Q: The target is a lipocalin-like domain-containing protein from Tenacibaculum.

Target sequence: MKRVIILLFLMLGTTSLSYSQELKTLVSGKWFVDSMKIGDEKFEFSDGKNWLELSPDGRYQVMMSNKEESGTWKLIAGAKELEFDNESFEENLKIEKITETMLLVSARNKETIYTMWLKK

Starting nanobody, numbered sequentially along the chain: QVQLQESGGGLEQPGGSLRLSCATSGVPFNKAALGWYRQAPGKQRELVATFILKWFTKYADFVEGRFTISRDNAKNTVYLQMNGLRPEDTAVYYCHALLVPASDEEFRDYWGQGTQVTVSS

Co-folded model of the target and the binder:
């Protein structure tokens, strides 16, 4: 009786942590910008020169048009949002879709400012 | 009101250079895609180079490093430095701004009147 109850609590706890840790594991890594959409305009960046690296320890690095920046990031798992600590990412990035190889995010301030596709 | 005024076009020889200017008003650079498109006779208008918000700069593949987009925020002016000109660069060059709306309104495109670039063959 006691052993079964303890195992159930551990499994419930680990299941909750596994979900949050699983999402963070998927998001973590180096993402190459594939394309970006602003309004009806789509811009492609498939040359490997633009990337966002999200480290599991909460640090990020970004290379955009030969400009490198770094700082800290946080996953808001319940909202599926990426939050950044500097003015370069003024809006949180909402995770619209994520797989092991693809990340689709959007930035909004009342309206969608941009949508960005990234790949590993 | 948004205004875009191009200048600097003209006639050049192959291998020559031109610098295009676009004086802007009413374009918040950090909330716009702002740059240059071109249209040759009988062809569709195509991207040459643009700034995208405060982060990205995009060049069309045909530029091949020959053109450089730049801006002077104090003068509200965007430039296109065109080097190594070729006859196929002959086109009308347009300044273009795509503004991110501040409300539920749609994105708005603004175009200048264009400046002719002609490269002799």
């Amino acid at each position: 009786m006691k052993r079964v109850i303890i195992l159930l609590f551990l499994m419930l706890g680990t299941t909750s942590l596994s979900y949050s840790q699983e999402l963070k594991t998927l998001v973590s890594g180096k993402w190459f910008v594939d394309s970006m959409k602003i309004g009806d305009e789509k811009f492609e960046f498939s040359d490997g020169k633009n990337w966002l690296e999200l480290s599991p320890d909460g640090r990020y690095q970004v290379m955009m048009s030969n400009k490198e920046e770094s700082g800290t990031w946080k996953l808001i798992a319940g909202a599926k949002e990426l939050e950044f600590d500097n003015e370069s990412f003024e809006e949180n990035l909402k995770i619209e879709k994520i797989t092991e190889t693809m990340l689709l995010v959007s930035a909004r301030n009342k309206e969608t400012i941009y949508t960005m596709w990234l790949k590993k | 009101q948004v205004q875009l005024q191009e200048s600097g076009g003209g006639l050049e020889q192959p291998g020559g250079s031109l610098r295009l200017s676009c004086a802007t008003s009413g374009v918040p650079f950090n909330k716009a895609a702002l740059g240059w498109y071109r249209q040759a006779p009988g062809k569709q208008r195509e991207l040459v180079a643009t700034f995208i918000l405060k982060w990205f700069t995009k060049y069309a593949d045909f530029v091949e490093g020959r053109f450089t987009i730049s801006r002077d925020n104090a003068k509200n002016t965007v430039y296109l430095q065109m080097n190594g000109l070729r006859p196929e660069d002959t086109a009308v060059y347009y300044c273009h701004a795509l503004l991110v709306p501040a409300s539920d309104e749609e994105f708005r495109d603004y175009w200048g009147q264009g400046t002719q670039v002609t490269v002799s063959s």

A: All structures and binding effects here are computed, and would take experiments to confirm.

Q: The binder's CDR2 rests L53 against target I38 and Y114, while T57 makes a backbone hydrogen bond to target S65. What does L53Q/T57L do?

A: It underperforms badly in silico, leaving no reliable binding pose. Putting polar glutamine against a hydrophobic patch may be costly, but the two changes can't be separated.

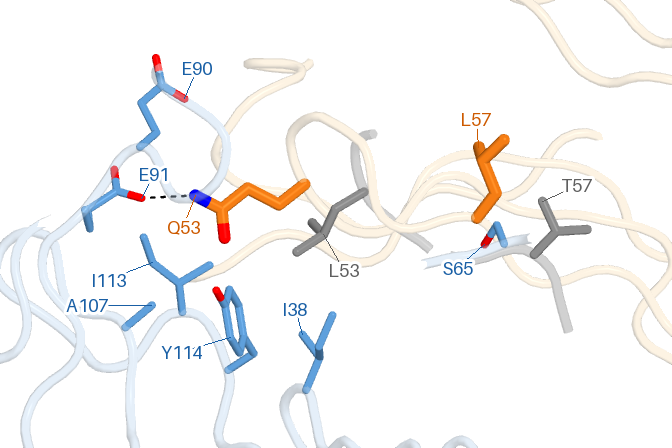
L53Q/T57L, with old side chains in gray, new ones in orange and target residues, including I38, S65 and Y114, in blue. Dashes in these pictures mark polar contacts in a single prediction; the text follows the consensus of the predictions, so the two can differ.

Q: Binder K58 hydrogen-bonds to the target's E44 backbone and lies against F45; L98, in CDR3, touches target I38 and E41. How about K58Q/L98Q?

A: Predicted binding is far weaker, and the nanobody can't be placed with confidence. Glutamine may replace the nonpolar packing poorly at either position, or both.

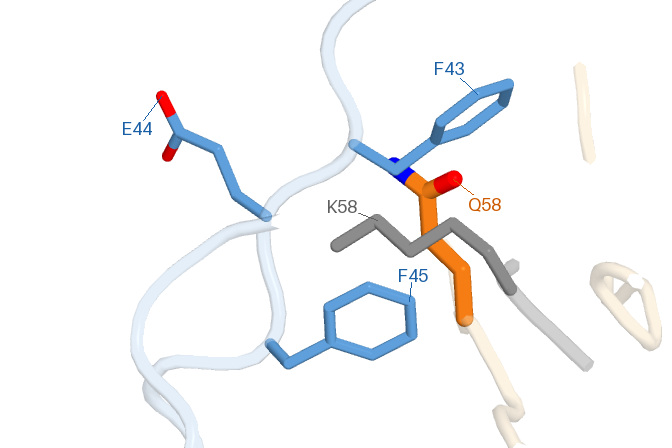
K58Q beside target F43, E44 and F45.

Q: P28, in CDR1, has no lasting contact with the target. What happens with P28S?

A: It is predicted to be harmless, probably because serine makes no steady contact either. Elsewhere, binder K31 gains a salt bridge to target E90, while Y37 and W55 lose hydrogen bonds to the target. Only improvements carry forward, so the starting design remains the parent sequence.

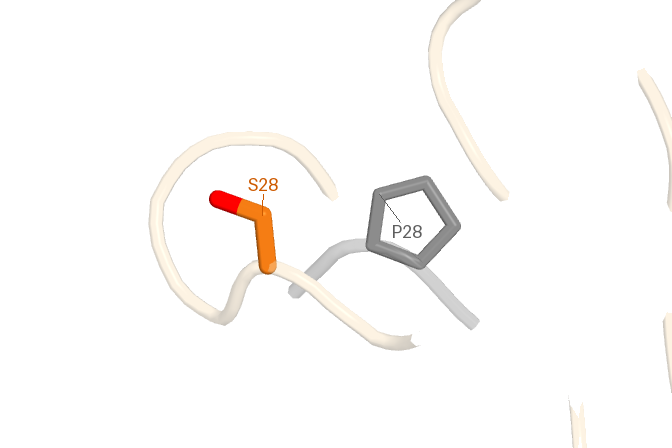
P28S, with no target residue near enough to draw.

Q: And A102T, at a CDR3 position that also lacks steady target contact?

A: The prediction hardly moves. Threonine doesn't engage the target either, which likely explains it.

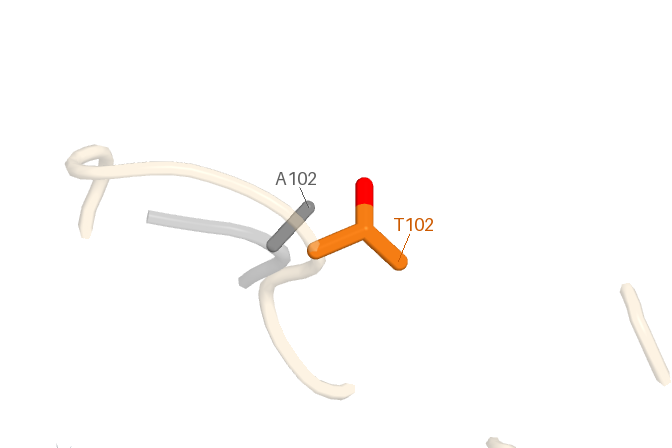
A102T, with no target residue within drawing range.

Q: CDR2's F56 nestles among target M36, F45, N50, M64 and M116. What does F56R do?

A: It is predicted to be very harmful, and no dependable pose emerges. That pocket is mostly hydrophobic, so burying a charge there is probably expensive.

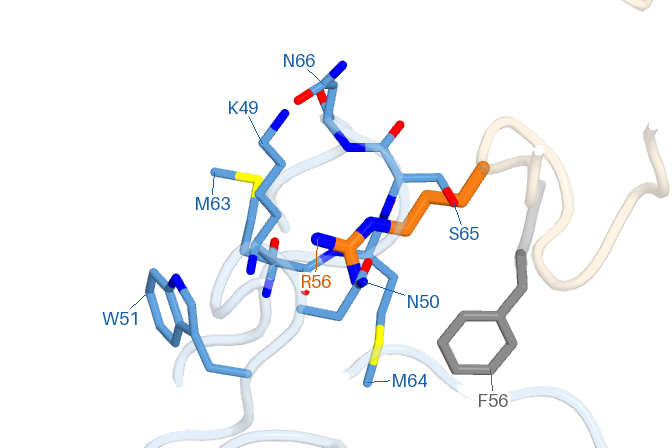
F56R laid onto the parent sequence's pose, near target N50, M64 and S65.

Q: CDR3's D109 sits near target E41, another negative charge. How does D109H fare?

A: It outperforms the parent sequence in silico and takes its place. Histidine hydrogen-bonds to target D40 and packs against D40 and E41, though binder V100 loses its packing with target I113. The gain plausibly comes from replacing repulsion with a side chain that can partner these acids.

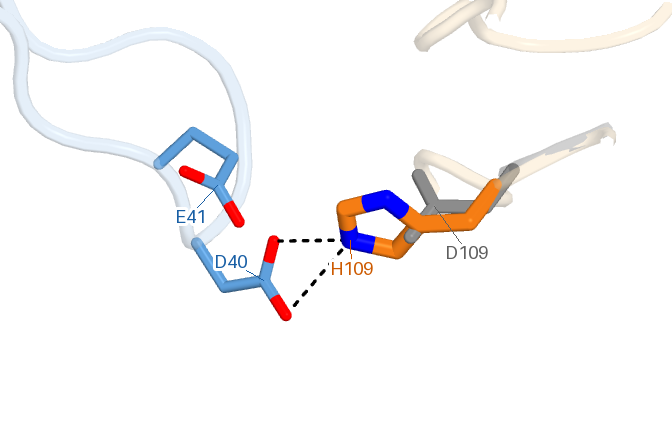
D109H next to target D40 and E41.

Q: Nearby, binder F107 covers target I38 and G39. What about F107L?

A: Predicted binding is similar, so phenylalanine stays. Leucine shifts to target D40, which binder H109 stops packing against, while binder P28 and K31 reach target E111. These exchanges may cancel out.

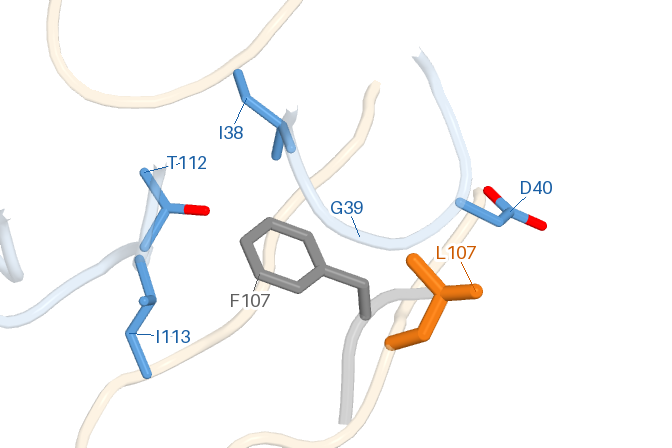
F107L with target I38, G39 and D40.

Q: CDR3's E105 only grazes target E111. Does E105D matter?

A: It is neutral in silico and isn't kept. Despite some contact shifts elsewhere, aspartate offers the same charge and the same glancing touch, which may be why.

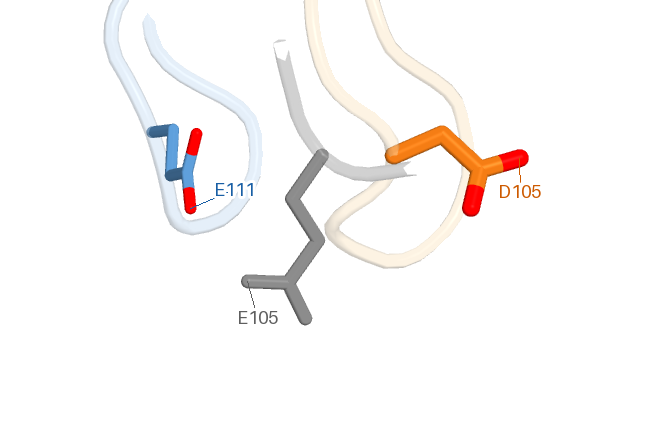
E105D near target E111.

Q: Binder L53 now touches target M36, I38 and Y114, and binder F107 meets target I38 and G39. What comes of L53Q/F107Y?

A: This variant is predicted to bind more weakly. Both new residues lose target I38 while keeping their other partners. That suggests hydrophobic cover of I38 matters, although neither change is tested alone.

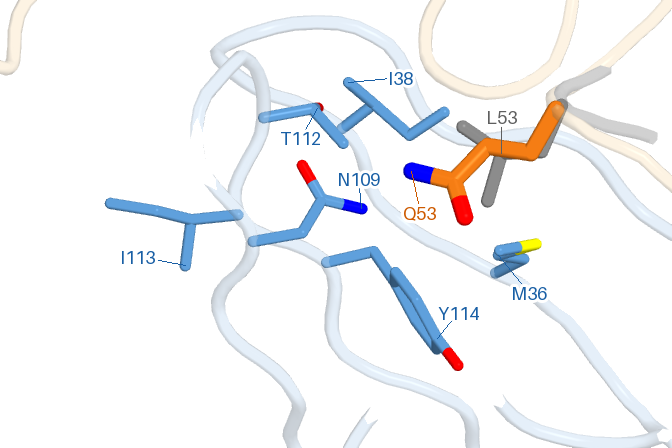
L53Q among target M36, I38 and Y114.

Q: Binder T57 has its backbone bond to target S65, and CDR3's V100 brushes target E111. What does T57I/V100R give?

A: Tighter predicted binding, making this the parent sequence. I57 keeps the backbone bond and adds packing against target S65. R100 lies along target E111 and hydrogen-bonds to the T112 backbone. Elsewhere, binder N30 gains a hydrogen bond to target E90. Arginine's reach and charge may suit this acidic loop, but either change could be responsible.

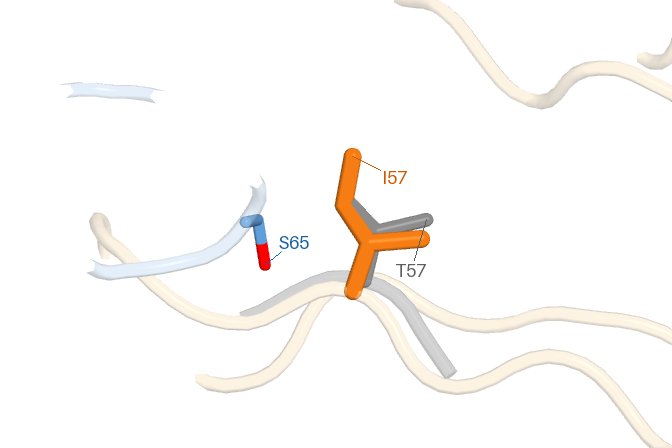
T57I beside target S65.

Q: CDR2's I52 contacts target M36, I38, F43 and F45, while CDR3's D104 skims target E111. How about I52G/D104A?

A: The pair underperforms in silico. G52 scarcely reaches target I38, and A104 has no steady partner. Removing a side chain from the hydrophobic patch seems the likelier cause, though D104A may contribute.

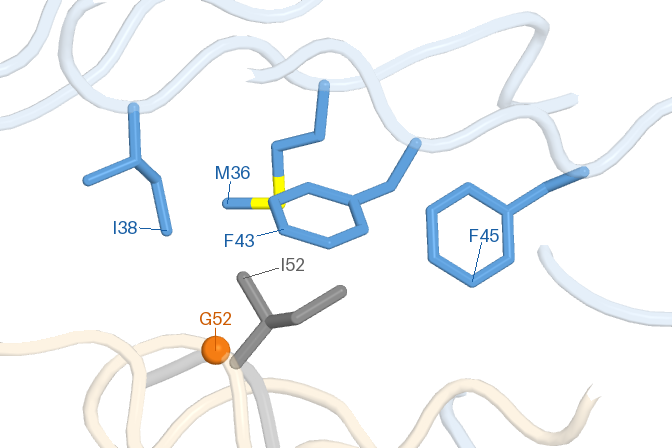
I52G facing target M36, I38, F43 and F45.

Q: CDR1's K31 leans on target I113, and binder H109 engages target D40 and E41. What happens with K31P/H109D?

A: Together they are predicted to be harmful. Proline makes no stable contact, and aspartate again puts a negative charge near target E41. Renewed repulsion fits the earlier D109H result, but proline may carry its own cost.

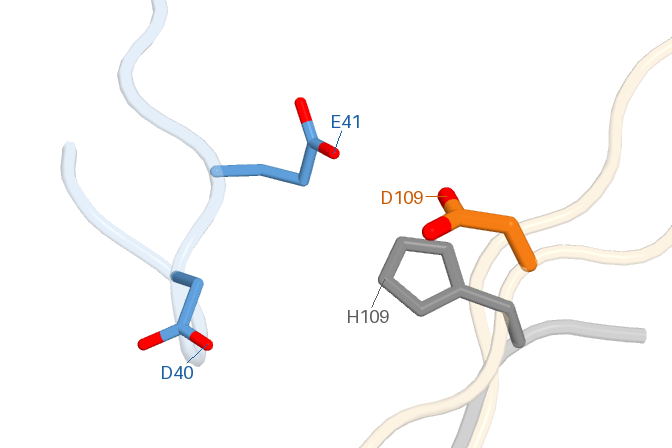
H109D alongside target D40 and E41.

Q: K54, in CDR2, hydrogen-bonds to the target's E87 backbone and touches S88. And K54Q?

A: It comes out about level in silico, so lysine remains. Glutamine bonds to the target's S88 backbone instead, suggesting that another hydrogen-bonding side chain can serve this loop.

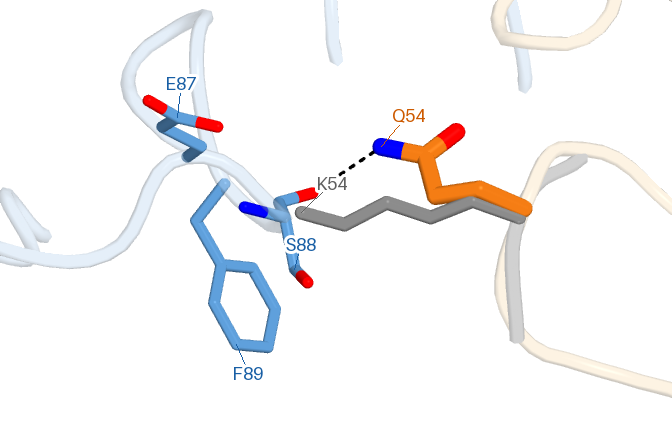
K54Q by target E87, S88 and F89.

Q: Binder L98 sits against target I38 and E41. What does L98F do?

A: It is predicted to bind more weakly. Phenylalanine keeps both partners and adds target G39, but binder H109 loses its hydrogen bond to target D40, and binder T50 and K58 come off target F43. The larger ring may push its neighbors out of position.

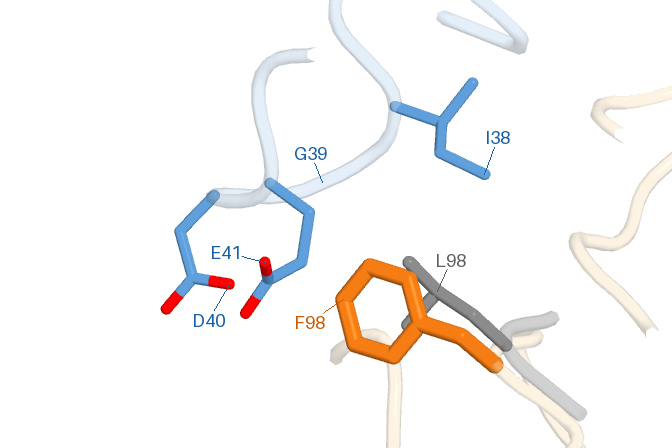
L98F with target I38, G39, D40 and E41.

Q: CDR2's W55 packs against target M64, S88 and F89, with backbone-mediated hydrogen bonds to S65 and S88. How does W55S fare?

A: It is predicted to be harmless, without a gain that would carry it forward. Serine only brushes target M64 and S65, and binder K54 loses its hold on target E87 and S88. The contacts don't explain why these losses cost so little.

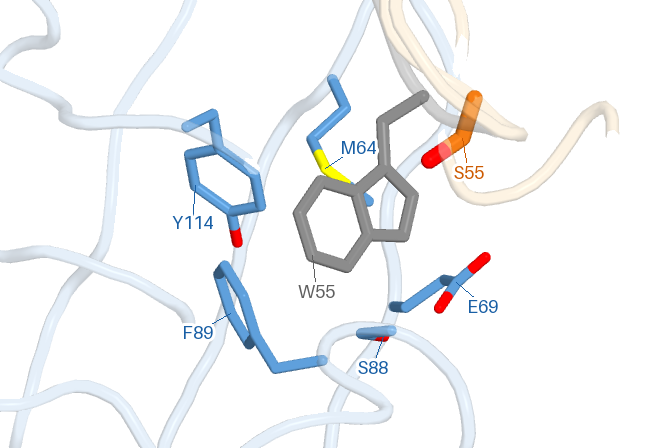
W55S near target M64, S88 and F89.

Q: Binder F56 currently touches target V33, M36, F45, N50, M64 and M116. What about F56L?

A: This change is predicted to be helpful and joins the parent sequence. Leucine retains target M36, F45, N50 and M64 but gives up V33 and M116. A smaller hydrophobic side chain may fit more comfortably, though the contacts alone don't account for the gain.

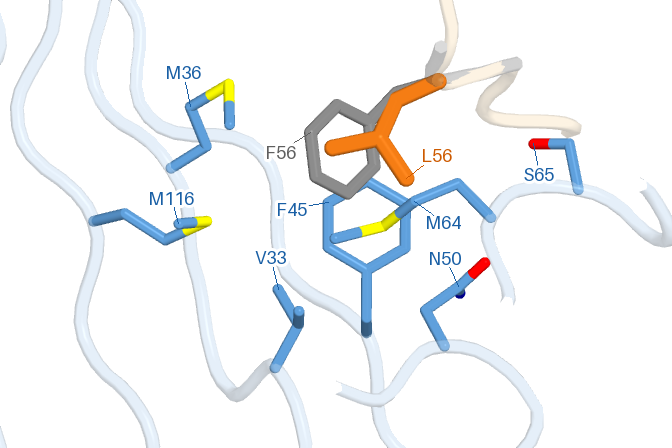
F56L amid target V33, M36, F45, N50, M64 and M116.

Q: With binder L56 against target M36, F45, N50 and M64, what does L56N do?

A: It underperforms in silico, so leucine stays. Asparagine holds only target M36 and M64, and a salt bridge from binder K54 to target E90 disappears. Since asparagine is about leucine's size, polarity is the likely problem, in keeping with F56R.

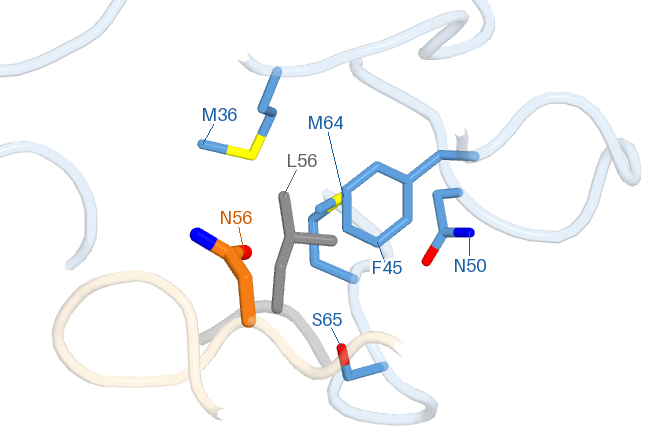
L56N among target M36, F45, N50 and M64.

Q: Which design comes out best overall?

A: The one carrying F56L/T57I/V100R/D109H, which far outperforms the start in silico and has a confidently predicted interface.

Final sequence: QVQLQESGGGLEQPGGSLRLSCATSGVPFNKAALGWYRQAPGKQRELVATFILKWLIKYADFVEGRFTISRDNAKNTVYLQMNGLRPEDTAVYYCHALLRPASDEEFRHYWGQGTQVTVSS

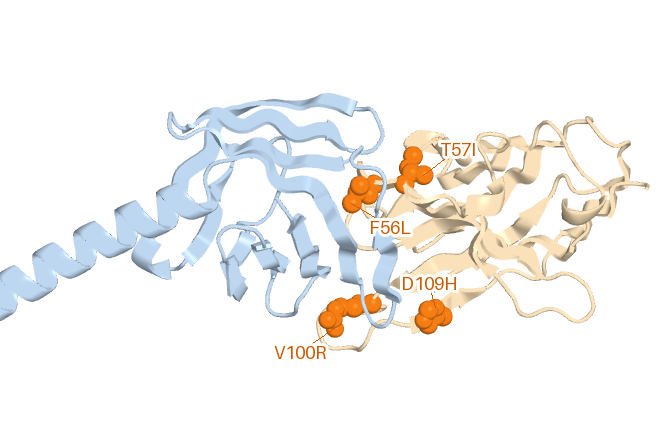
The final complex, with the target pale blue, the binder pale orange and the side chains of F56L/T57I/V100R/D109H as orange spheres.

Q: So what does this target want from a binder?

A: The predictions favor hydrophobic side chains against the target's strands around M36, I38, F43, F45 and M64, supplied by binder I52, L53, L56 and L98. Leucine does better than phenylalanine at both 56 and 98, so extra bulk and extra contacts need not help.

Around that patch, they favor partners for the target's acids and backbone: binder H109 at target D40 and E41, and binder K58 at the target's E44 backbone. Binder I57 and R100, by target S65 and E111 respectively, are supported only as a pair. Binder positions 28, 54, 55, 102, 105 and 107 each tolerate the single change tried.

In the binder, the predictions argue against arginine or asparagine at 56, phenylalanine at 98 and aspartate at 109. Less certainly, because the evidence comes from paired changes, they also disfavor glycine at 52 and glutamine at 53, 58 or 98.